Target, a DUF3006 domain-containing protein from Psychrobacillus vulpis: MRKERSLVKWSKYTIDQFDKEIAVLLKYPEETEKLLLPRSQFNDTFQEGDIVHICKQNETYEIRQLKEETQHQKEKIQNLIEELKKNGGARHL

Starting nanobody, numbered sequentially along its chain: QVQLVESGGGLVQAEGSLRLSCLVSGDVDFSHMAGWYRQAPGKQREFVARITRSDRTNYADSVRGRFTISKDNSKKTLYLQMGSLQPEDTAVYYCRLRSGGTYWGQGTQVTVSS

Structure prediction before any mutation:
Amino acid sequence: MRKERSLVKWSKYTIDQFDKEIAVLLKYPEETEKLLLPRSQFNDTFQEGDIVHICKQNETYEIRQLKEETQHQKEKIQNLIEELKKNGGARHL
Amino acid sequence: QVQLVESGGGLVQAEGSLRLSCLVSGDVDFSHMAGWYRQAPGKQREFVARITRSDRTNYADSVRGRFTISKDNSKKTLYLQMGSLQPEDTAVYYCRLRSGGTYWGQGTQVTVSS
Repeated sequence: MRKERSLVKWSKYTIDQFDKEIAVLLKYPEETEKLLLPRSQFNDTFQEGDIVHICKQNETYEIRQLKEETQHQKEKIQNLIEELKKNGGARHL
Repeated sequence: QVQLVESGGGLVQAEGSLRLSCLVSGDVDFSHMAGWYRQAPGKQREFVARITRSDRTNYADSVRGRFTISKDNSKKTLYLQMGSLQPEDTAVYYCRLRSGGTYWGQGTQVTVSS
């Protein structure tokens, strides 16, 4: 019987090398285990040394760039700060 | 041809500081990814810090906030500033350069006494 409710386990990997058609990844933080993926799964925003999240689903891999998440969070915080400045300045008599 | 030579290790008291240097010589492009790893007795070598081609830095959780990696391209030297040292930081520290290939230094001993 199946239960294909995916067991989504995200693991961190360091991109160690782009070598022609292969990306060499090392499991973070020990970097003693290798994972080889097709280079084509990585667009040109990925760089050697990036830490990424990778999840295996049904013989495929999903890759999420960690730095993009951090930048998105910074932008959210900055926008909130600017809204607070506007409201704070306009509120008092 | 390509050599990586670490220096700056030694014995230091807990809460002390050290700065490690890794001088890279030979015909190699130093602008690529470089980093520091360490190996304590009886343990596997582990990642410590990395600086990428675009100057992004990554740190192992155990050293984040205490160690700072940097480089000087004109001197072809990689640095590791180590602060708030603890006995658990005792290890041989190795520098690593990824540039056309992978290059390792021979290591420098850091010993942190309680």

All structures and outcomes here came from predictions, and no affinity was measured.

## Round 1: Asn58Asp

Asn58Asp put a negative charge in the binder's CDR2. The starting design had no reliable docking position, so no contacts could be assigned to Asn58. The variant scored below the start, which remained the running best. It also lacked a dependable pose, leaving the drop unexplained.

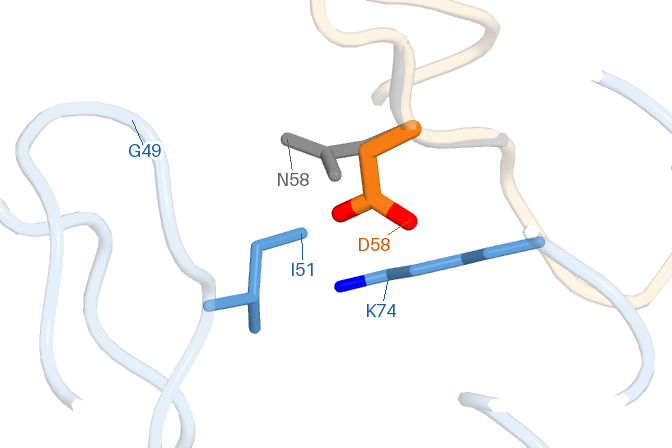
Asn58Asp, with the old binder overlaid on the new pose, the old side chain in gray, the new in orange, and target Gly49, Ile51 and Lys74 in blue. Only one of the repeated predictions is pictured each time, with dashes for its possible hydrogen bonds; only those that persist from model to model count as bonds in the text.

## Round 2: Arg50Glu + Arg96Gln

Arg50Glu + Arg96Gln reversed a charge in CDR2 and removed one in CDR3, at positions with no known partners. The pair was predicted to bind more weakly than the start and was dropped. Placement stayed uncertain, and neither edit could be blamed alone.

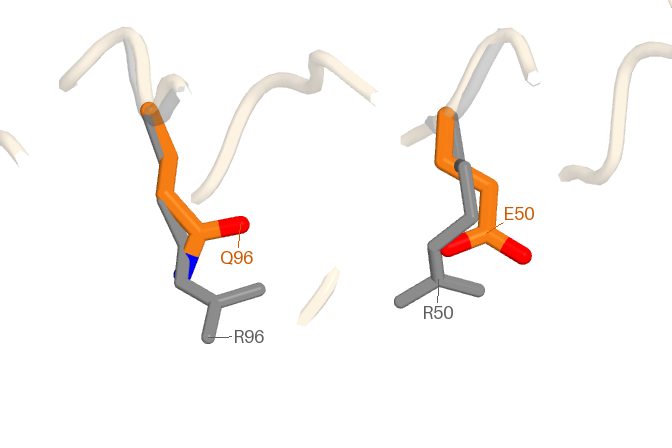
Arg50Glu + Arg96Gln, with the old binder overlaid on the new pose and no target residue near enough to draw.

## Round 3: Arg56Leu

Arg56Leu exchanged a CDR2 arginine, also without assigned contacts, for a hydrophobic side chain. Predicted binding was worse, so the start stayed. No trustworthy interface emerged to explain why.

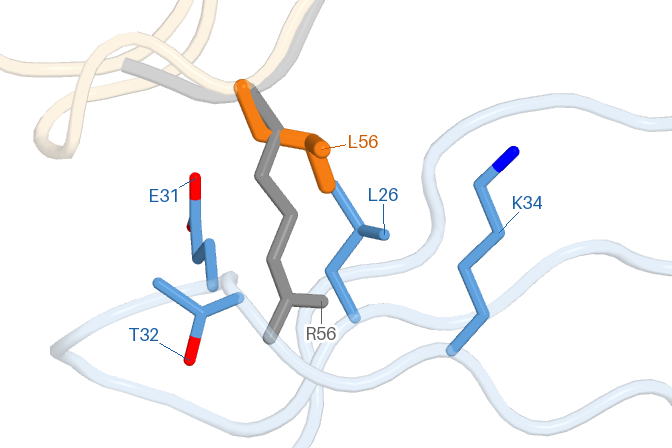
Arg56Leu, with the old binder overlaid on the new pose near target Leu26, Glu31, Thr32 and Lys34.

## Round 4: Arg50Ile + Asn58Ser + Arg98Asn

Arg50Ile + Asn58Ser + Arg98Asn removed two positive charges and shortened a polar side chain, none with established partners. This variant scored below the start and was set aside. Its docking was too uncertain to interpret.

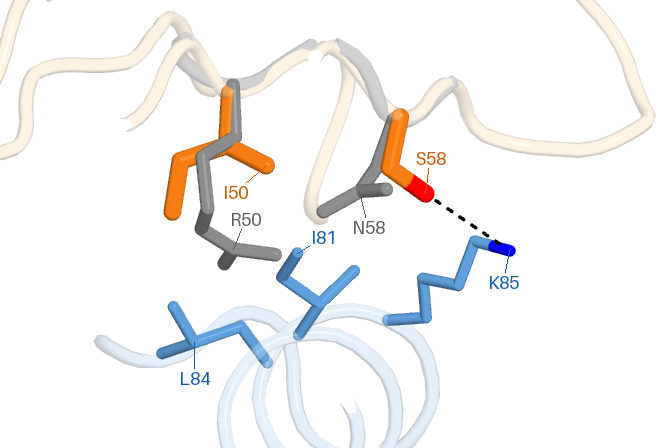
Arg50Ile + Asn58Ser, with the old binder overlaid on the new pose near target Ile81, Leu84 and Lys85.

## Round 5: Arg53Asn

Arg53Asn replaced a long, charged CDR2 residue of unknown contacts with a short, neutral amide. The variant was predicted to bind more tightly and became the running best. The nanobody now had a defined pose, although Asn53 held no consistent contact. Relief from arginine's bulk or charge may have let the loop settle against the target.

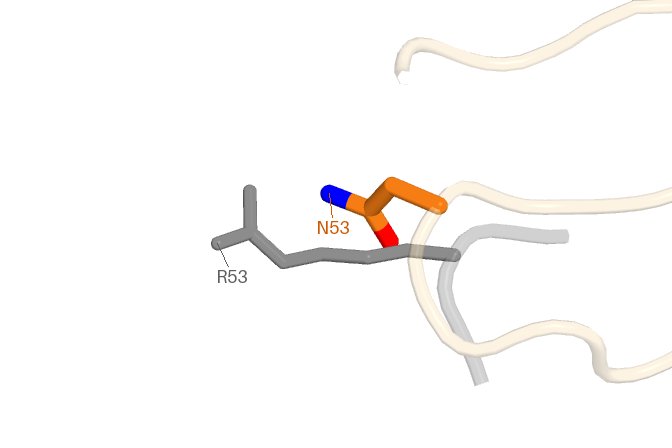
Arg53Asn, with no target residue near enough to draw.

## Round 6: Asn58Gly + Arg98His

Asn58Gly + Arg98His altered two contacting residues. Binder Asn58 had hydrogen-bonded to the target's Gly49 backbone and rested against its Ile51. Binder Arg98 had lain against target Asp16 and Gln17, bonding to the Asp16 backbone and forming a salt bridge with Glu48.

The pair scored below the running best and was discarded. The defined pose was gone, plausibly because glycine has no side chain and histidine lacks arginine's reach and dependable charge.

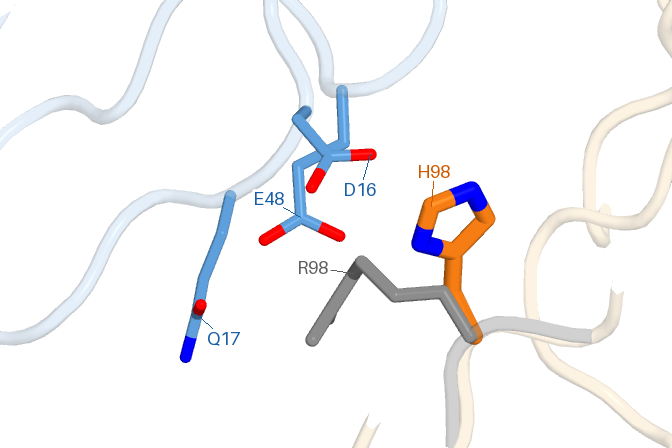
Arg98His, overlaid on the earlier design's pose beside target Asp16, Gln17 and Glu48.

## Round 7: Ile51Val + Asn58His

Ile51Val + Asn58His trimmed binder Ile51, which had no stable contact, and replaced the asparagine touching target Gly49 and Ile51. Predicted to bind better, this design became the running best.

His58 hydrogen-bonded to target Asp50 and packed against both Asp50 and Ile51. Binder Phe47 also reached target Ile51, while binder Arg50 bonded to the backbone of target Gly49 and binder Thr52 settled against that glycine. Binder Met33 lost touch with target Asp16. A ring able to both pack and hydrogen-bond probably suited this mixed acidic and hydrophobic patch, though its effect was not separated from the valine's.

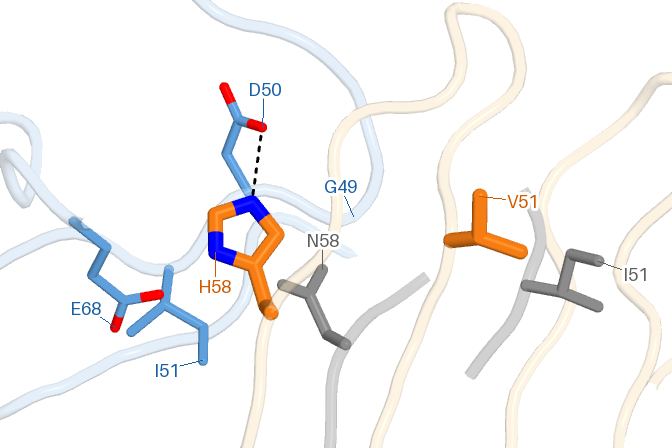
Ile51Val + Asn58His with target Gly49, Asp50, Ile51 and Glu68.

## Round 8: Thr52Ala

Thr52Ala shortened a CDR2 residue that had hydrogen-bonded to target Gln47 and leaned on Gly49. The variant was predicted to bind more weakly and was not kept. Ala52 only grazed target Glu48 and Gly49. The lost bond and packing apparently outweighed, in this background, new contacts from binder Met33 to target Asp16 and from binder Arg98 to target Asp16 and Gln17.

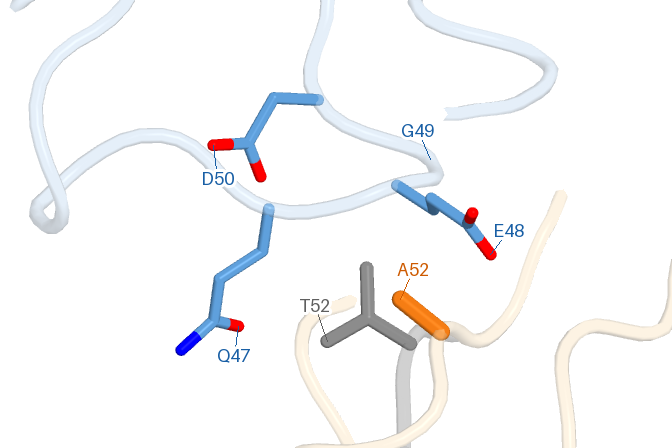
Thr52Ala with target Gln47, Glu48, Gly49 and Asp50.

## Round 9: His32Lys

His32Lys placed a positive charge at a CDR1 position with no lasting target contact. It scored about level with the running best and was not adopted. Lys32 found no partner either, which may explain the indifference, although binder Arg98 gained a salt bridge to target Asp16 and a hydrogen bond to Gln17.

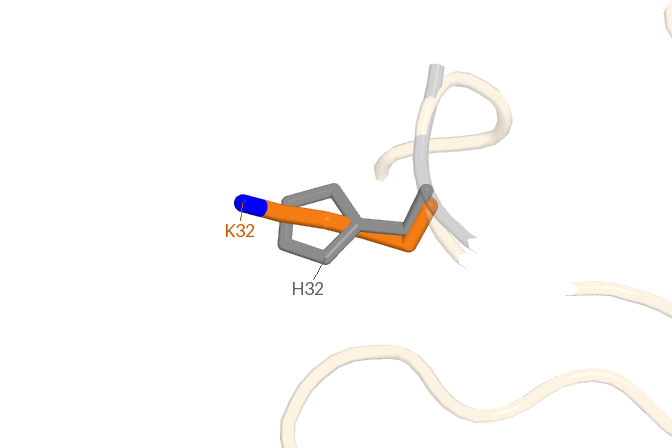
His32Lys, with no target residue near enough to draw.

## Round 10: Ser54Ala + Tyr59Phe + Arg98His

Ser54Ala + Tyr59Phe + Arg98His removed two CDR2 hydroxyls and a CDR3 arginine. In the running best, Ser54 hydrogen-bonded to target Gln47, Tyr59 brushed target Glu68, and Arg98 lay against target Gln17. The variant scored far below it and was dropped. No reliable pose remained; lost polar contacts were a possible cause, but the edits could not be separated.

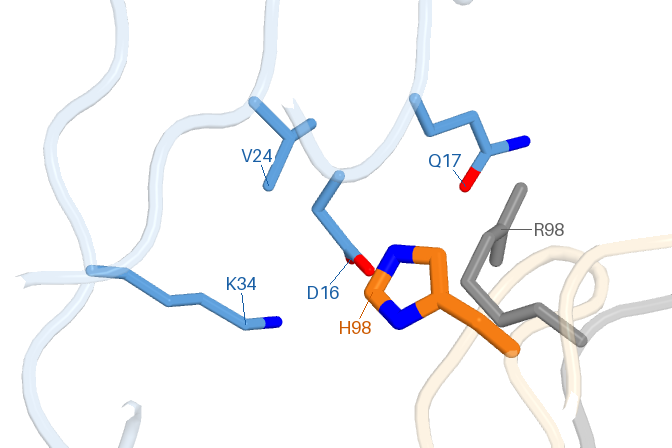
Arg98His with target Asp16, Gln17, Val24 and Lys34.

## Round 11: Tyr59Phe + Arg98Ile

Tyr59Phe + Arg98Ile again changed the binder residues beside target Glu68 and Gln17. Predicted binding was far worse, and the running best stood. The binder could no longer be placed with confidence. A branched hydrocarbon would be a poor match for target Asp16 and Gln17, though the missing tyrosine hydroxyl may also have mattered.

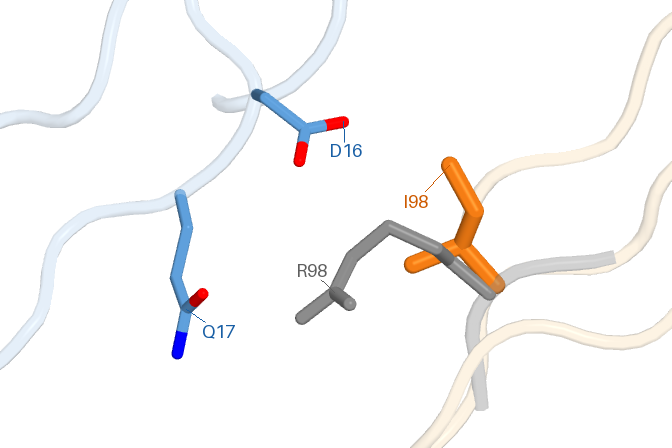
Arg98Ile, overlaid on the earlier design's pose beside target Asp16 and Gln17.

## Round 12: Ser54Trp + Tyr59Phe + Arg98Asn

Ser54Trp + Tyr59Phe + Arg98Asn revisited the positions touching target Gln47, Glu68 and Gln17, respectively. The combination was predicted to bind much more weakly and was rejected. Docking became uncertain. Tryptophan may have crowded the loop, and asparagine may have been too short to stand in for arginine, but Tyr59Phe again confounded the reading.

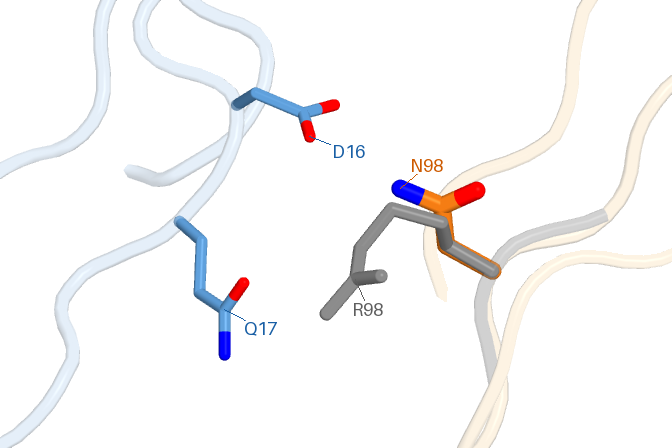
Arg98Asn, overlaid on the earlier design's pose beside target Asp16 and Gln17.

## Round 13: Arg56Ser + Arg98Tyr

Arg56Ser + Arg98Tyr removed two binder charges. Arg56 had formed a salt bridge with target Asp50, bonded to the Thr45 backbone, and both bonded to and packed against Gln47; Arg98 had touched target Gln17. The pair fell far below the running best and was not retained. With no dependable pose to inspect, reduced attraction to an acidic surface was only a likely explanation.

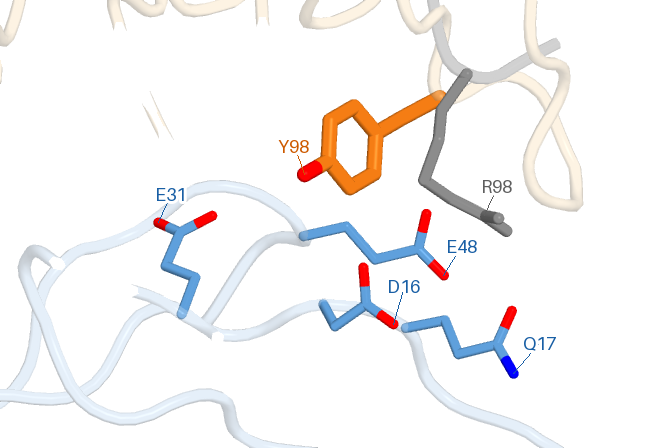
Arg98Tyr with target Asp16, Gln17, Glu31 and Glu48.

## Round 14: Thr52Ser + Ser54Arg

Thr52Ser + Ser54Arg changed two binder residues that hydrogen-bonded to target Gln47. Predicted binding was essentially unchanged, so the running best stayed.

Ser52 kept its bond, while Arg54 only skimmed Gln47 and the binder's Asn53 backbone gained a bond to it. Binder His58 switched its hydrogen bond from target Asp50 to the Gly49 backbone. Binder Met33 met target Asp16, and binder Phe47 left target Ile51. Gains and losses seemed to cancel.

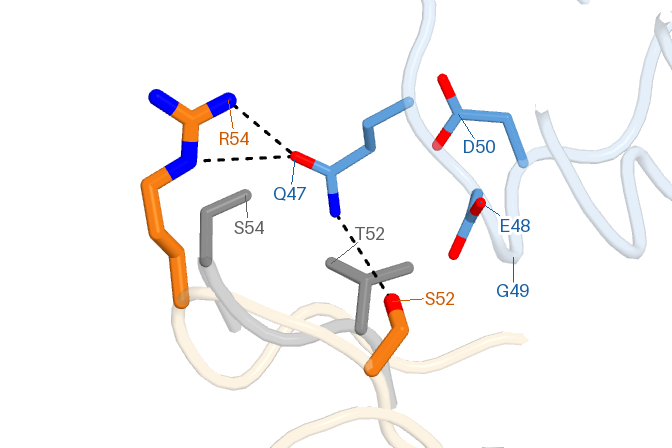
Thr52Ser + Ser54Arg with target Gln47, Glu48, Gly49 and Asp50.

## Round 15: Asn53Tyr

Asn53Tyr put an aromatic ring where the binder had only lightly touched target Gln47. This single edit scored far below the running best and was discarded. The pose became unreliable, as it had been with arginine here, suggesting that the position had little room for a large side chain.

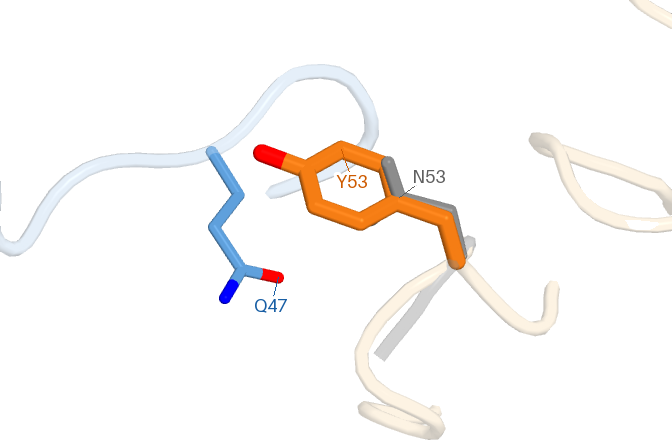
Asn53Tyr, overlaid on the earlier design's pose beside target Gln47.

## Round 16: Ser54Phe + Arg56His + Arg96Lys

Ser54Phe + Arg56His + Arg96Lys replaced the serine bonded to target Gln47, the arginine spanning target Thr45, Gln47 and Asp50, and the arginine paired with target Asp16. The variant was predicted to bind far worse and was dropped. No credible docking survived, perhaps because several polar links were disturbed at once, even though lysine preserved one charge.

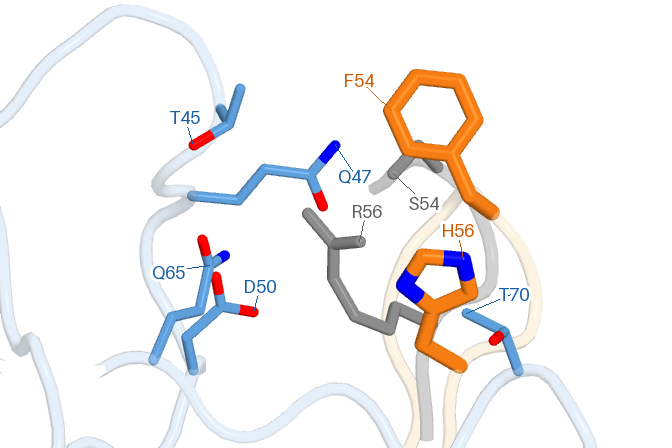
Ser54Phe + Arg56His with target Thr45, Gln47, Asp50, Gln65 and Thr70.

## Round 17: Val51Ile + His58Asn + Gly101Glu

Val51Ile + His58Asn + Gly101Glu reversed round 7 and added an acid to CDR3. Of the old residues, only His58 had steady partners, target Asp50 and Ile51. The result scored far below the running best, which was kept.

The pose shifted. Asn58 regained its earlier contacts, but binder Phe47 lost target Ile51 and binder Arg50 lost target Gly49. This fitted a preference for histidine at 58, although binder Ile51 and Glu101, neither in steady contact, could have acted indirectly.

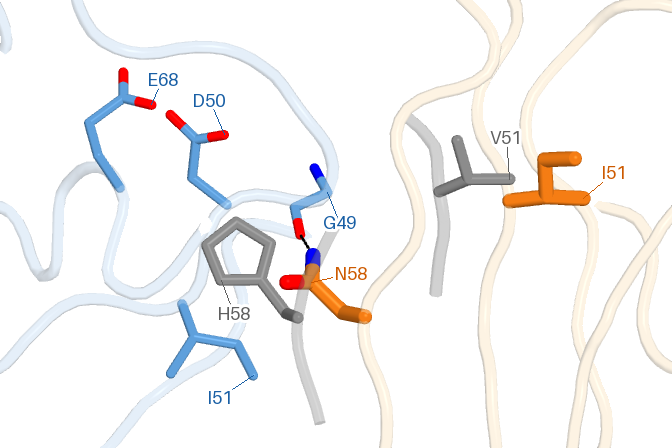
Val51Ile + His58Asn with target Gly49, Asp50, Ile51 and Glu68.

## Round 18: Ala34Ile + Thr52Ala + Thr57Asn

Ala34Ile + Thr52Ala + Thr57Asn combined one CDR1 edit with two in CDR2. Ala34 had no regular partner, Thr52 had contacted target Gln47 and Gly49, and Thr57 had grazed target Glu68. The combination was predicted to bind more tightly and became the running best.

Ala52 nestled against target Gly49 and Asp50, while Ile34 and Asn57 made no stable contact. The binder's backbone gained hydrogen bonds from Asn53 to the target's Glu48 backbone and from Ser54 to target Gln47, and binder Met33 reached Glu48. The earlier bonds from binder Ser54 and Arg56 to Gln47 disappeared, as did binder Phe47's contact with target Glu31. Since Thr52Ala alone had scored worse, one or both companion edits probably helped reseat the loop.

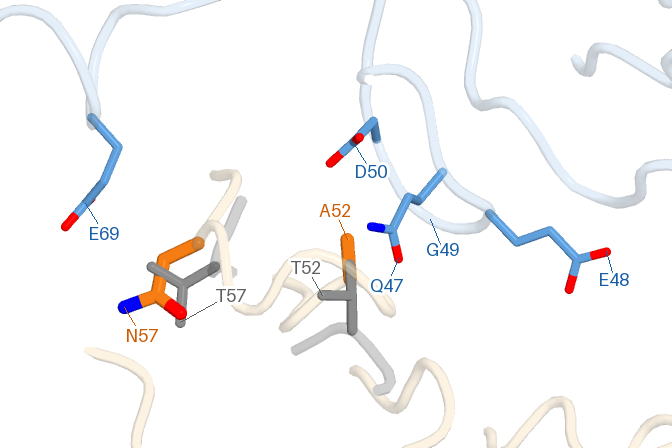
Thr52Ala + Thr57Asn with target Gln47, Glu48, Gly49, Asp50 and Glu69.

## The best design and what the predictions favored

The round 18 design was best overall and was predicted to bind far better than the start. It carried Ala34Ile + Ile51Val + Thr52Ala + Arg53Asn + Thr57Asn + Asn58His.

Final sequence: QVQLVESGGGLVQAEGSLRLSCLVSGDVDFSHMIGWYRQAPGKQREFVARVANSDRNHYADSVRGRFTISKDNSKKTLYLQMGSLQPEDTAVYYCRLRSGGTYWGQGTQVTVSS

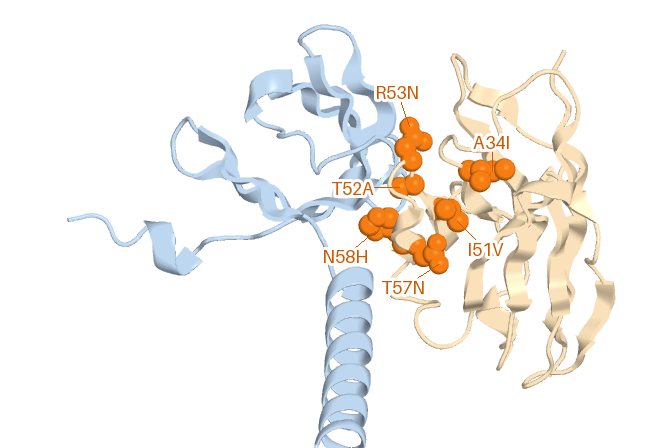
The final complex, with the target pale blue, the binder pale orange and side chains differing from the start as orange spheres.

The predictions favored a binder that met this acidic surface with well-placed arginines. Binder Arg50 paired with target Glu31, Arg56 with target Asp50, and Arg96 and Arg98 with target Asp16. Every variant replacing one of these scored worse, although only Arg56 was edited alone, before a pose was defined.

The unedited framework also carried the modelled interface. Binder Phe47 lay against target Tyr28 and Ile51, binder Tyr37 bonded to target Glu31, and binder Asp61 and Arg64 formed salt bridges with target Lys12 and Glu68, respectively.

Along the target's Gln47 to Ile51 stretch, the predictions favored a close-fitting CDR2: compact asparagine at 53, histidine at 58 together with valine at 51, and a small residue at 52, where alanine was favored only alongside Ile34 and Asn57. Serine fitted at 54, and arginine was tolerated there alongside Ser52. The choices to avoid were arginine or tyrosine at 53, loss of the contacting arginines and, less certainly because they were never isolated, aromatics at 54 and Tyr59Phe.